# What does a bacterial Fido domain ask of an antibody?

Our starting design is an antibody Fv, a paired VH and VL, modelled against a mostly helical face of a bacterial Fido domain-containing protein.

Starting design: VH: QITLKESGPTLVKPTQTLTLTCSFSGFSLDNPLYDMGWIRQPPGKALEWLALIRADGKTYHTTSLKTRLTISKDTSKNQVVLTMTNMDPVDTATYYCARRSRFPSLPKHNPPIWGQGTTVTVSS VL: ELVLTQPPSVSAAPGQKVTISCSGSSSNSGGFSVSWYQQLPGTAPKLLIYDSSKRPSGIPDRFSGSKSGTSATLGITGLQTGDEADYYCGTYDISEKLDVFGGGTELTVL

Target: MEDIIFLSVDDVLLLHTDTIEIGCGSYGIRDHSLLDAAVAMPRQQFGGDYLHQDLPGMAASHMFHISQSHPFIYGSKRTAVLSDLVFLSLNGIRELPDPNELERVTLQVAAGEMGKDVSTRWIRNQVSGKK

Here is the predicted structure of the unmutated complex.
């Protein structure tokens, strides 16, 4: 996988601002190092190869790590959903996971009720066109 | 080739409503990488974003002018429209249509594009 | 409210270096990156720098940008008379969910 468009910390912060209303006092980063780590996970490599070997796996990594680590004071789960969907769209995936169902999965991940492997397989099945 | 062109009246009387149209070609408003919007520049003064509209139809307006501004799009005509009510002589400016890269890290892949601008004078 | 402050004007001779500062009125939550625009007389602004330090295609490397905290700097080396223009910094304003621009800096090359 070459020429992958990865989201930066600033891109994810922009998406986070979409999860809050104008004038709401809930904007903010709870832990900047957790945010940096979560944003870096999709591009992680070992031996020059990506650890997440396909686009859905990379998108699932965004969703999982943002929702699990809670880097924002408010809106970490919604930001995780947006980051997953935007990453897939940027990289040419046309049939995206349903946002409402992805939010449900993300809530389970955030609560510790769904693991990374299960949520990754779910996302992978959503973009493969399985009906 | 991507093009943007502003159209509308160049002279407006105080209290009237200004309607400006941005006609574009060479890209789709459905692409979530883009915001479309309007910026103005009064003579000899700084640039000011007025409003923008996303691919999903969500709109944002500068707070100071929010009650006077409406932005909309017509995807069938490749147009973005700005309406500004209750015009005043201080609103005399050059008005630009622009396509903005939504994400700050991506202008290399998704460069910003500005129209030529249209000068609107508000006088009695 | 986020306010970006620029010097109103700067000048230098051809071939010299100039810097233009852009100072934020407060730390923007999350530390959003800065863009720089050149506006030649009678024209629309042109992007020179994005993501605080990167150049789009077609912008020569004598234009450079950097950011430290709430402050950003545009550097121009090898000044040419064609560089006479207004220069604007811009960044995302979370409270407006729009970009905000600095007041602009007029560069004179003499």
């Amino acid at each position: 996988m070459e020429d992958i468009i990865f989201l930066s910390v600033d891109d994810v912060l922009l998406l986070h601002t979409d999860t809050i209303e104008i004038g709401c006092g809930s904007y903010g980063i709870r832990d900047h190092s957790l945010l940096d780590a979560a944003v870096a996970m999709p591009r992680q490599q070992f031996g020059g190869d990506y650890l997440h070997q396909d686009l859905p796996g990379m998108a699932a990594s965004h969703m999982f790590h943002i929702s699990q680590s809670h880097p924002f004071i408010y809106g970490s789960k919604r930001t995780a959903v947006l980051s997953d969907l935007v990453f897939l769209s940027l990289n040419g995936i046309r049939e995206l996971p349903d946002p409402n169902e992805l939010e449900r999965v993300t809530l389970q991940v955030a609560a510790g009720e769904m693991g990374k492997d299960v949520s990754t397989r779910w996302i992978r099945n959503q973009v493969s066109g399985k009906k | 080739q991507i093009t943007l062109k502003e159209s509308g009246p160049t002279l407006v009387k105080p209290t009237q409503t200004l309607t400006l149209t941005c006609s574009f070609s060479g890209f789709s408003l459905d692409n979530p990488l883009y915001d479309m919007g309007w910026i103005r520049q009064p003579p000899g003064k700084a640039l000011e974003w007025l409003a923008l509209i996303r691919a999903d139809g969500k709109t944002y307006h500068t707070t100071s002018l929010k009650t006077r501004l409406t932005i909309s799009k017509d995807t069938s005509k490749n147009q973005v429209v700005l309406t500004m009510t209750n015009m005043d002589p201080v609103d005399t400016a050059t008005y630009y249509c622009a396509r903005r890269s939504r994400f700050p890290s991506l202008p290399k892949h998704n460069p910003p594009i500005w129209g030529q601008g249209t000068t609107v004078t508000v006088s009695s | 409210e986020l306010v970006l402050t620029q010097p109103p004007s700067v000048s230098a001779a051809p071939g010299q270096k100039v810097t233009i500062s852009c100072s934020g009125s407060s730390s923007n939550s999350g530390g959003f990156s800065v863009s720089w625009y050149q506006q030649l007389p009678g024209t629309a602004p042109k992007l020179l720098i994005y993501d605080s330090s990167k150049r789009p295609s077609g912008i020569p490397d004598r234009f450079s940008g950097s950011k430290s905290g709430t402050s950003a700097t545009l550097g121009i080396t090898g000044l040419q008379t064609g560089d006479e223009a207004d220069y604007y910094c811009g960044t995302y304003d979370i409270s407006e969910k729009l970009d905000v621009f600095g007041g602009g800096t007029e560069l004179t090359v003499l």

Residues are numbered sequentially along each chain, not by an antibody scheme. Every structure here is computed rather than measured, as is every gain, loss or tie.

At the centre, VH Phe103 of CDR-H3 nestles among target Asp11, Leu14, Leu15 and Val86. VH Leu33 and Leu106 lean on target Leu90, while VH Arg54 and Arg102 form salt bridges with target Asp18. The VL loops cover target Leu13, Leu14, Thr17 and Tyr27. Each round mutates the best design so far, called the reference, and is judged against it.

## Round 1: VH Pro104 to Thr, VL Ile94 to Phe

Q: VH Pro104 rests against target Asp10 and Asp11, and VL Ile94, in CDR-L3, against target Thr17 and Tyr27. What happens when they become Thr and Phe, respectively?

A: The design is predicted to bind better and becomes the reference. The pose shifts. VH Thr104 hydrogen-bonds to target Ser8 and Asp11, VL Phe94 lies against target Asp10, Leu13 and Leu14, and VH Lys58 gains a salt bridge to target Glu21.

Threonine offers a hydroxyl and a backbone NH that proline lacks, and an aromatic ring suits a leucine patch. Either could help, but they arrive together, so neither can claim the credit.

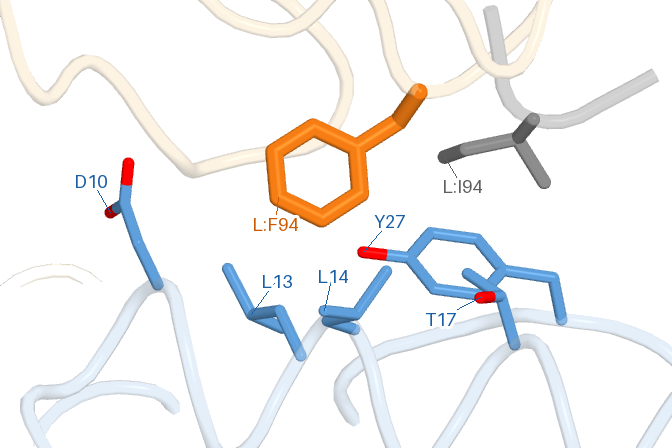
VL Ile94 to Phe, with the old side chain gray, the new one orange, and target Asp10, Leu13, Leu14, Thr17 and Tyr27 blue. Dashes in these pictures mark polar contacts in a single prediction; the text counts only contacts that most of the models share.

## Round 2: VL Gly30 to Tyr

Q: In CDR-L1, VL Gly30 hydrogen-bonds through its backbone to target His32. What does a tyrosine do here?

A: Predicted binding is about the same, and the reference stands. The tyrosine touches target Val9, Leu13, Ile29, His32 and Leu35 and hydrogen-bonds to Asp36. However, VL Ser29 lets go of target Tyr27 and VH Lys58 loses its salt bridge, so gains and losses may cancel.

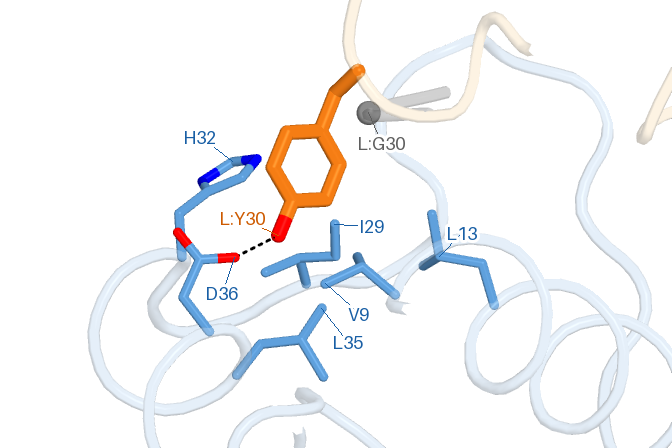
VL Gly30 to Tyr, with target Val9, Leu13, Ile29, His32, Leu35 and Asp36.

## Round 3: VL Ser29 to Phe, VL Gly30 to Val

Q: VL Ser29 lies against target Tyr27 and makes a backbone hydrogen bond to it, as VL Gly30 does to target His32. Suppose they become Phe and Val?

A: This pair is predicted to bind worse and is dropped. The pose moves, and neither new residue keeps a steady hold on the target. The small originals may let the loop bring its backbone close, though we cannot tell which replacement does the harm.

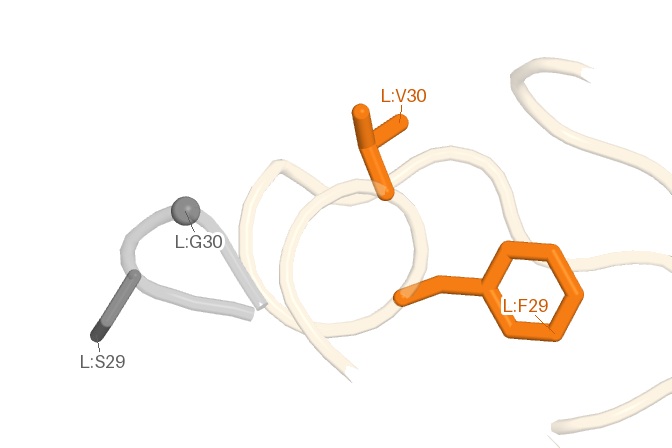
VL Ser29 to Phe and Gly30 to Val, with the old binder laid onto the new pose and no target residue near enough to draw.

## Round 4: VH Tyr60 to Phe, VL Phe32 to Tyr

Q: VH Tyr60 hydrogen-bonds to target Glu21, and the backbone of VL Phe32 to target Asp10. What if the first loses a hydroxyl and the second gains one?

A: The prediction hardly moves, so we keep the reference. VH Phe60 has no lasting target contact. VL Tyr32 keeps its backbone bond, meets target Val9, Asp10, Leu13 and His32, and hydrogen-bonds to that histidine. The effects may offset each other, or both may be small.

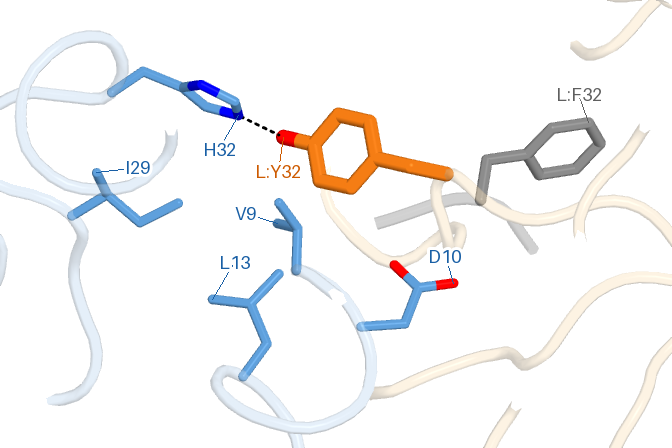
VL Phe32 to Tyr, with target Val9, Asp10, Leu13, Ile29 and His32.

## Round 5: VL Ser33 to Lys

Q: VL Ser33 touches target Asp10 and hydrogen-bonds to it through the backbone. How does a lysine fare beside this acid?

A: It is predicted to bind worse, and the serine stays. The lysine does form a salt bridge with target Asp10, but the backbone bond disappears, as do the hydrogen bonds from VH Thr104 to target Ser8 and from VH Ser105 to the backbone of target Phe6. Fitting in the long side chain probably costs more than the charge pair returns.

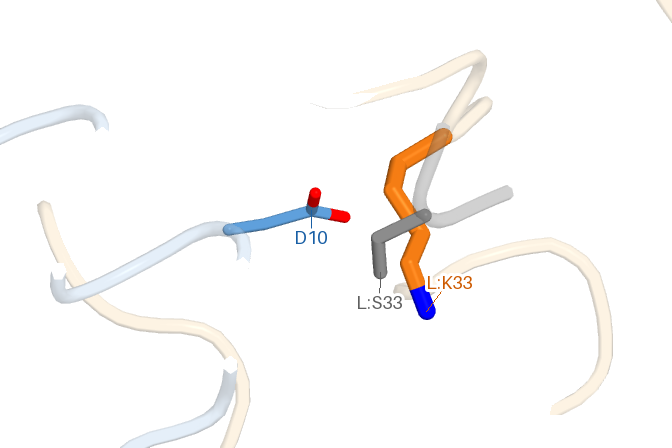
VL Ser33 to Lys, with target Asp10.

## Round 6: VH Lys108 to Glu

Q: VH Lys108, in CDR-H3, forms a salt bridge with target Asp3. What follows if glutamate reverses its charge?

A: Predicted binding gets worse, and the mutation is discarded. VH Glu108 finds no stable partner on the target, and VH Phe103 slips off target Leu90. Losing the attraction to target Asp3 is the simplest explanation.

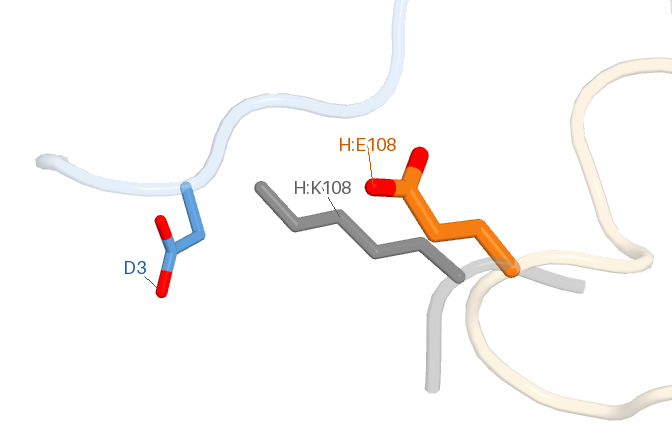
VH Lys108 to Glu, with target Asp3.

## Round 7: VH Lys108 to Gly

Q: And if the same lysine, paired with target Asp3, becomes an uncharged glycine?

A: Again the design is predicted to bind worse, so the lysine remains. Glycine makes no steady target contact. Since it cannot repel an acid, both results point to the missing lysine as the likely cause, although glycine may also loosen the loop.

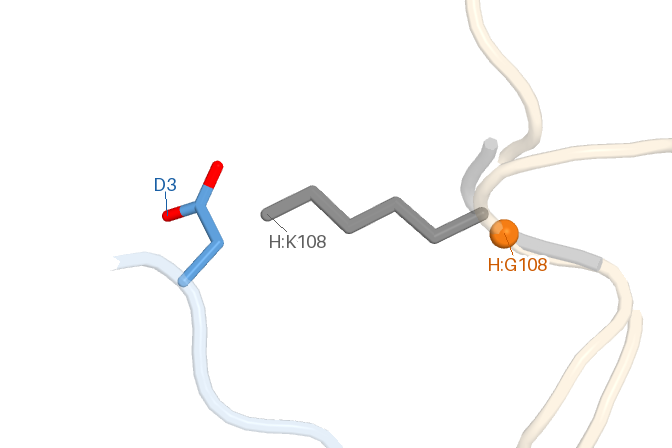
VH Lys108 to Gly, with target Asp3.

## Round 8: VH Arg102 to His

Q: VH Arg102 lies along target Leu14 and forms a salt bridge with target Asp18. What do you expect from histidine?

A: The two designs are predicted to bind about equally, and the reference is unchanged. Histidine keeps the leucine contact without the salt bridge, while VH Ser105 gains hydrogen bonding to target Asp11. This bridge seems dispensable here, perhaps because VH Arg54 also pairs with target Asp18.

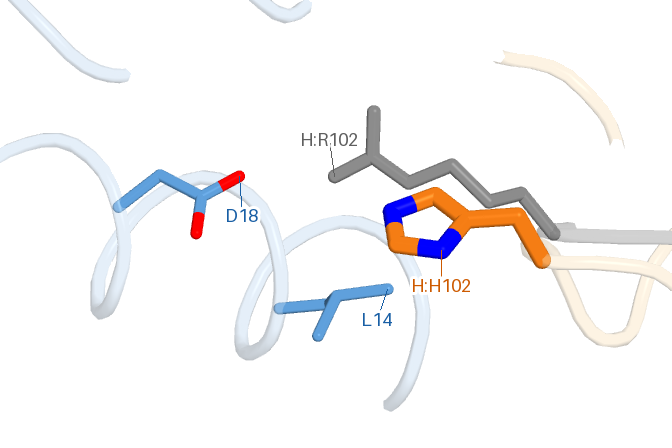
VH Arg102 to His, with target Leu14 and Asp18.

## Round 9: VH Leu33 to Phe

Q: VH Leu33, in CDR-H1, touches target Leu90. What comes of putting phenylalanine there?

A: The mutant is predicted to bind better and takes over as the reference. The ring covers target Ser89 as well as Leu90, with no contacts changing elsewhere. A larger nonpolar side chain probably buries more surface without disturbing its neighbours.

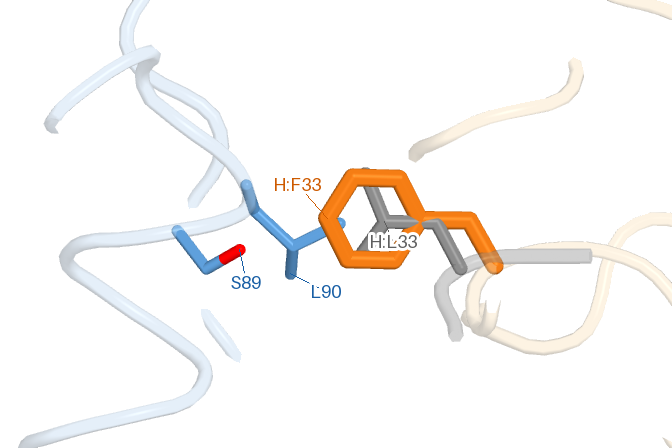
VH Leu33 to Phe, with target Ser89 and Leu90.

## Round 10: VH Arg102 to Leu, VL Ser33 to Gly

Q: VH Arg102 engages target Leu14 and Asp18, and VL Ser33 holds target Asp10. Where do leucine and glycine, respectively, leave us?

A: The design is predicted to bind far worse and is set aside. No reliable pose emerges, so there are no contacts to explain the result or to divide the blame.

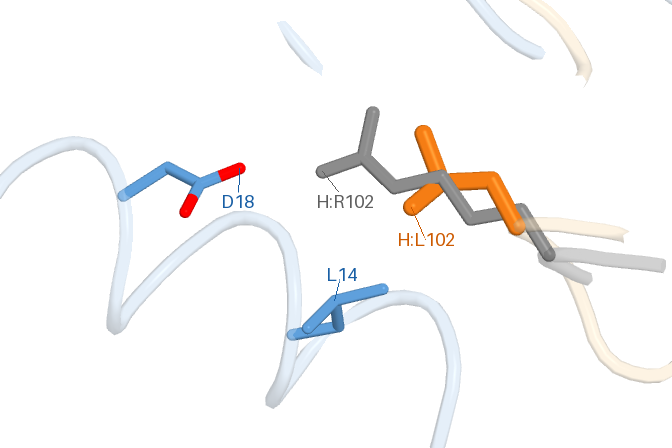
VH Arg102 to Leu, with target Leu14 and Asp18.

## Round 11: VL Phe32 to Tyr, VL Lys97 to Arg

Q: VL Phe32 has its backbone bond to target Asp10, and VL Lys97 a salt bridge to target Glu21. What do Tyr and Arg change?

A: In predicted binding, next to nothing, and neither is carried forward. VL Tyr32 again reaches target Val9, Leu13 and His32, and VL Arg97 preserves the bridge. As in round 4, VL Gly30 loses its bond to target His32, so the tyrosine may simply trade one contact for another.

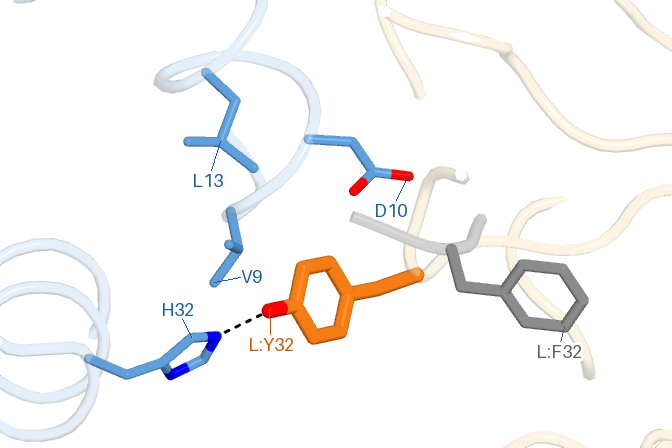
VL Phe32 to Tyr, with target Val9, Asp10, Leu13 and His32.

## Round 12: VL Gly31 to Lys, VL Phe94 to Tyr

Q: VL Gly31 only grazes target Asp10 and Leu13, while VL Phe94 sits against both and against target Leu14. What if they become Lys and Tyr?

A: The result is predicted to bind worse, and the reference holds. VL Lys31 touches target Val9 and Leu13 and forms a salt bridge with Asp36. VL Tyr94 keeps the leucine contacts and hydrogen-bonds to the backbone of target Asp10. Yet VL Gly30, Phe32 and Ser33 all lose their backbone bonds to the target. That loss plausibly outweighs the gains, and either mutation could cause it.

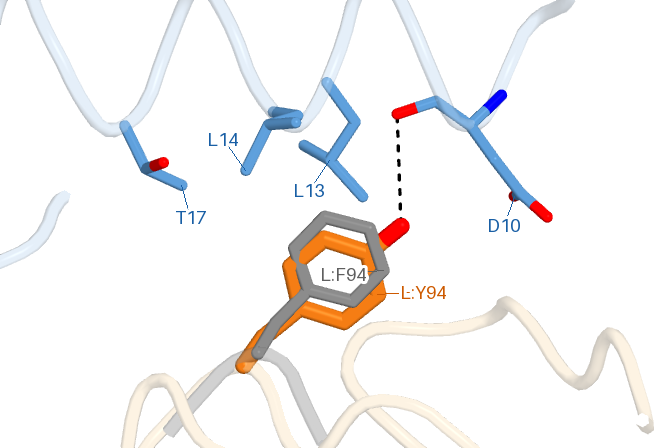
VL Phe94 to Tyr, with target Asp10, Leu13, Leu14 and Thr17.

## Round 13: VH Lys58 to Arg

Q: VH Lys58, in CDR-H2, pairs with target Glu21. How does arginine compare?

A: Predicted binding stays about level, and we keep lysine. Arginine makes the same salt bridge, suggesting that either positive side chain serves.

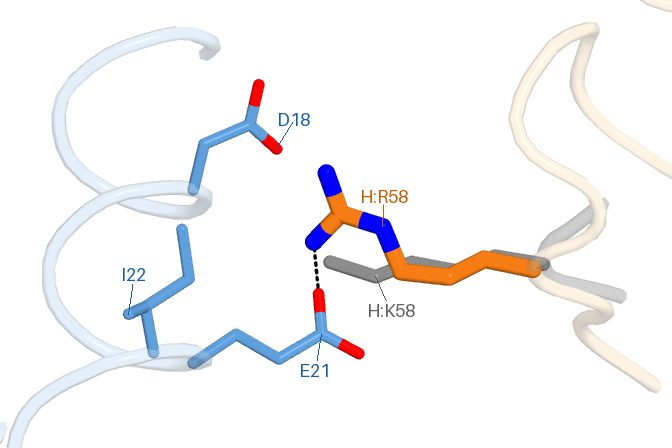
VH Lys58 to Arg, with target Asp18, Glu21 and Ile22.

## Round 14: VH Arg102 to Leu, VL Phe32 to Tyr

Q: VH Arg102 contacts target Leu14 and Asp18, and the backbone of VL Phe32 bonds to target Asp10. What happens with leucine at the first and tyrosine at the second?

A: This combination is predicted to bind far worse and is not kept. VH Leu102 still touches target Leu14 but cannot pair with Asp18. VL Tyr32 touches only target Leu13 and loses the backbone bond.

Suspicion falls on the leucine, though it is never tried alone: it appears in both large drops, whereas the tyrosine also appears in two ties. Since histidine is tolerated, the trouble may be a purely nonpolar group beside target Asp18, more than the missing salt bridge.

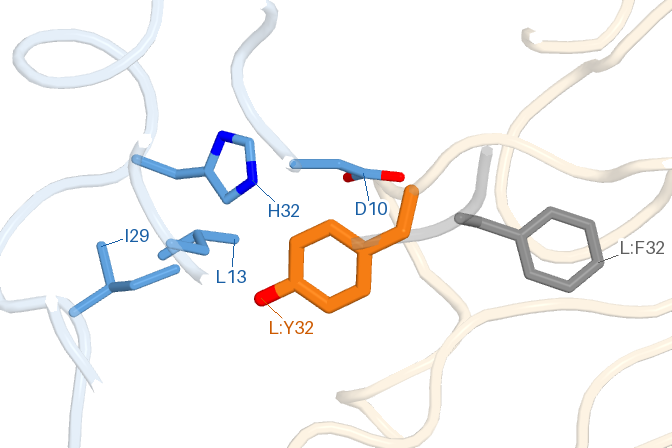
VL Phe32 to Tyr, with target Asp10, Leu13, Ile29 and His32.

## The resulting design: VH Leu33 to Phe, VH Pro104 to Thr, VL Ile94 to Phe

The best design overall comes from round 9 and includes both mutations from round 1. It is predicted to bind far better than the start, with moderate confidence in the modelled interface.

Final design: VH: QITLKESGPTLVKPTQTLTLTCSFSGFSLDNPFYDMGWIRQPPGKALEWLALIRADGKTYHTTSLKTRLTISKDTSKNQVVLTMTNMDPVDTATYYCARRSRFTSLPKHNPPIWGQGTTVTVSS VL: ELVLTQPPSVSAAPGQKVTISCSGSSSNSGGFSVSWYQQLPGTAPKLLIYDSSKRPSGIPDRFSGSKSGTSATLGITGLQTGDEADYYCGTYDFSEKLDVFGGGTELTVL

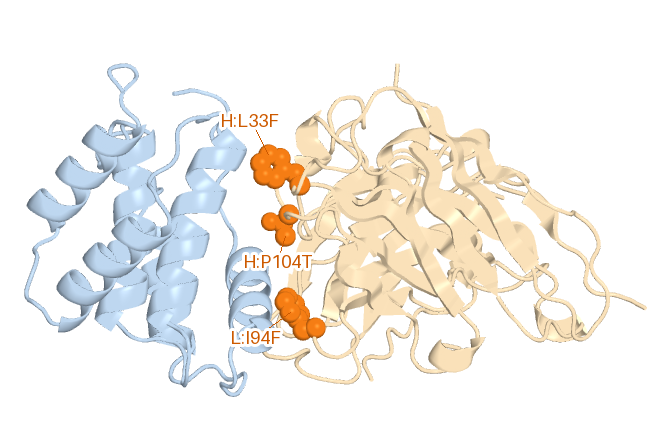
The whole final complex, with the target pale blue, the binder pale orange, and the side chains that differ from the start as orange spheres.

## What does this target want?

The predictions favor aromatic rings on its nonpolar helical patches: VH Phe33 at target Ser89 and Leu90, VH Phe103 among target Leu14, Leu15, Val86 and Leu90, and VL Phe94 at target Leu13 and Leu14. Only the benefit of VH Phe33 is isolated, and the case for VH Phe103 rests on contacts alone.

Around these, they favor polar or positive partners for the target's acids: VH Lys108 for Asp3, VH Thr104 for Asp11, Arg or His at VH 102 near Asp18, and Lys or Arg at VH 58 and VL 97 for Glu21.

In CDR-L1, they favor keeping the small residues, with the backbone bonded to target Asp10, Tyr27 and His32. They argue against removing VH Lys108, placing leucine at VH 102, or buying a new salt bridge at the price of those backbone bonds.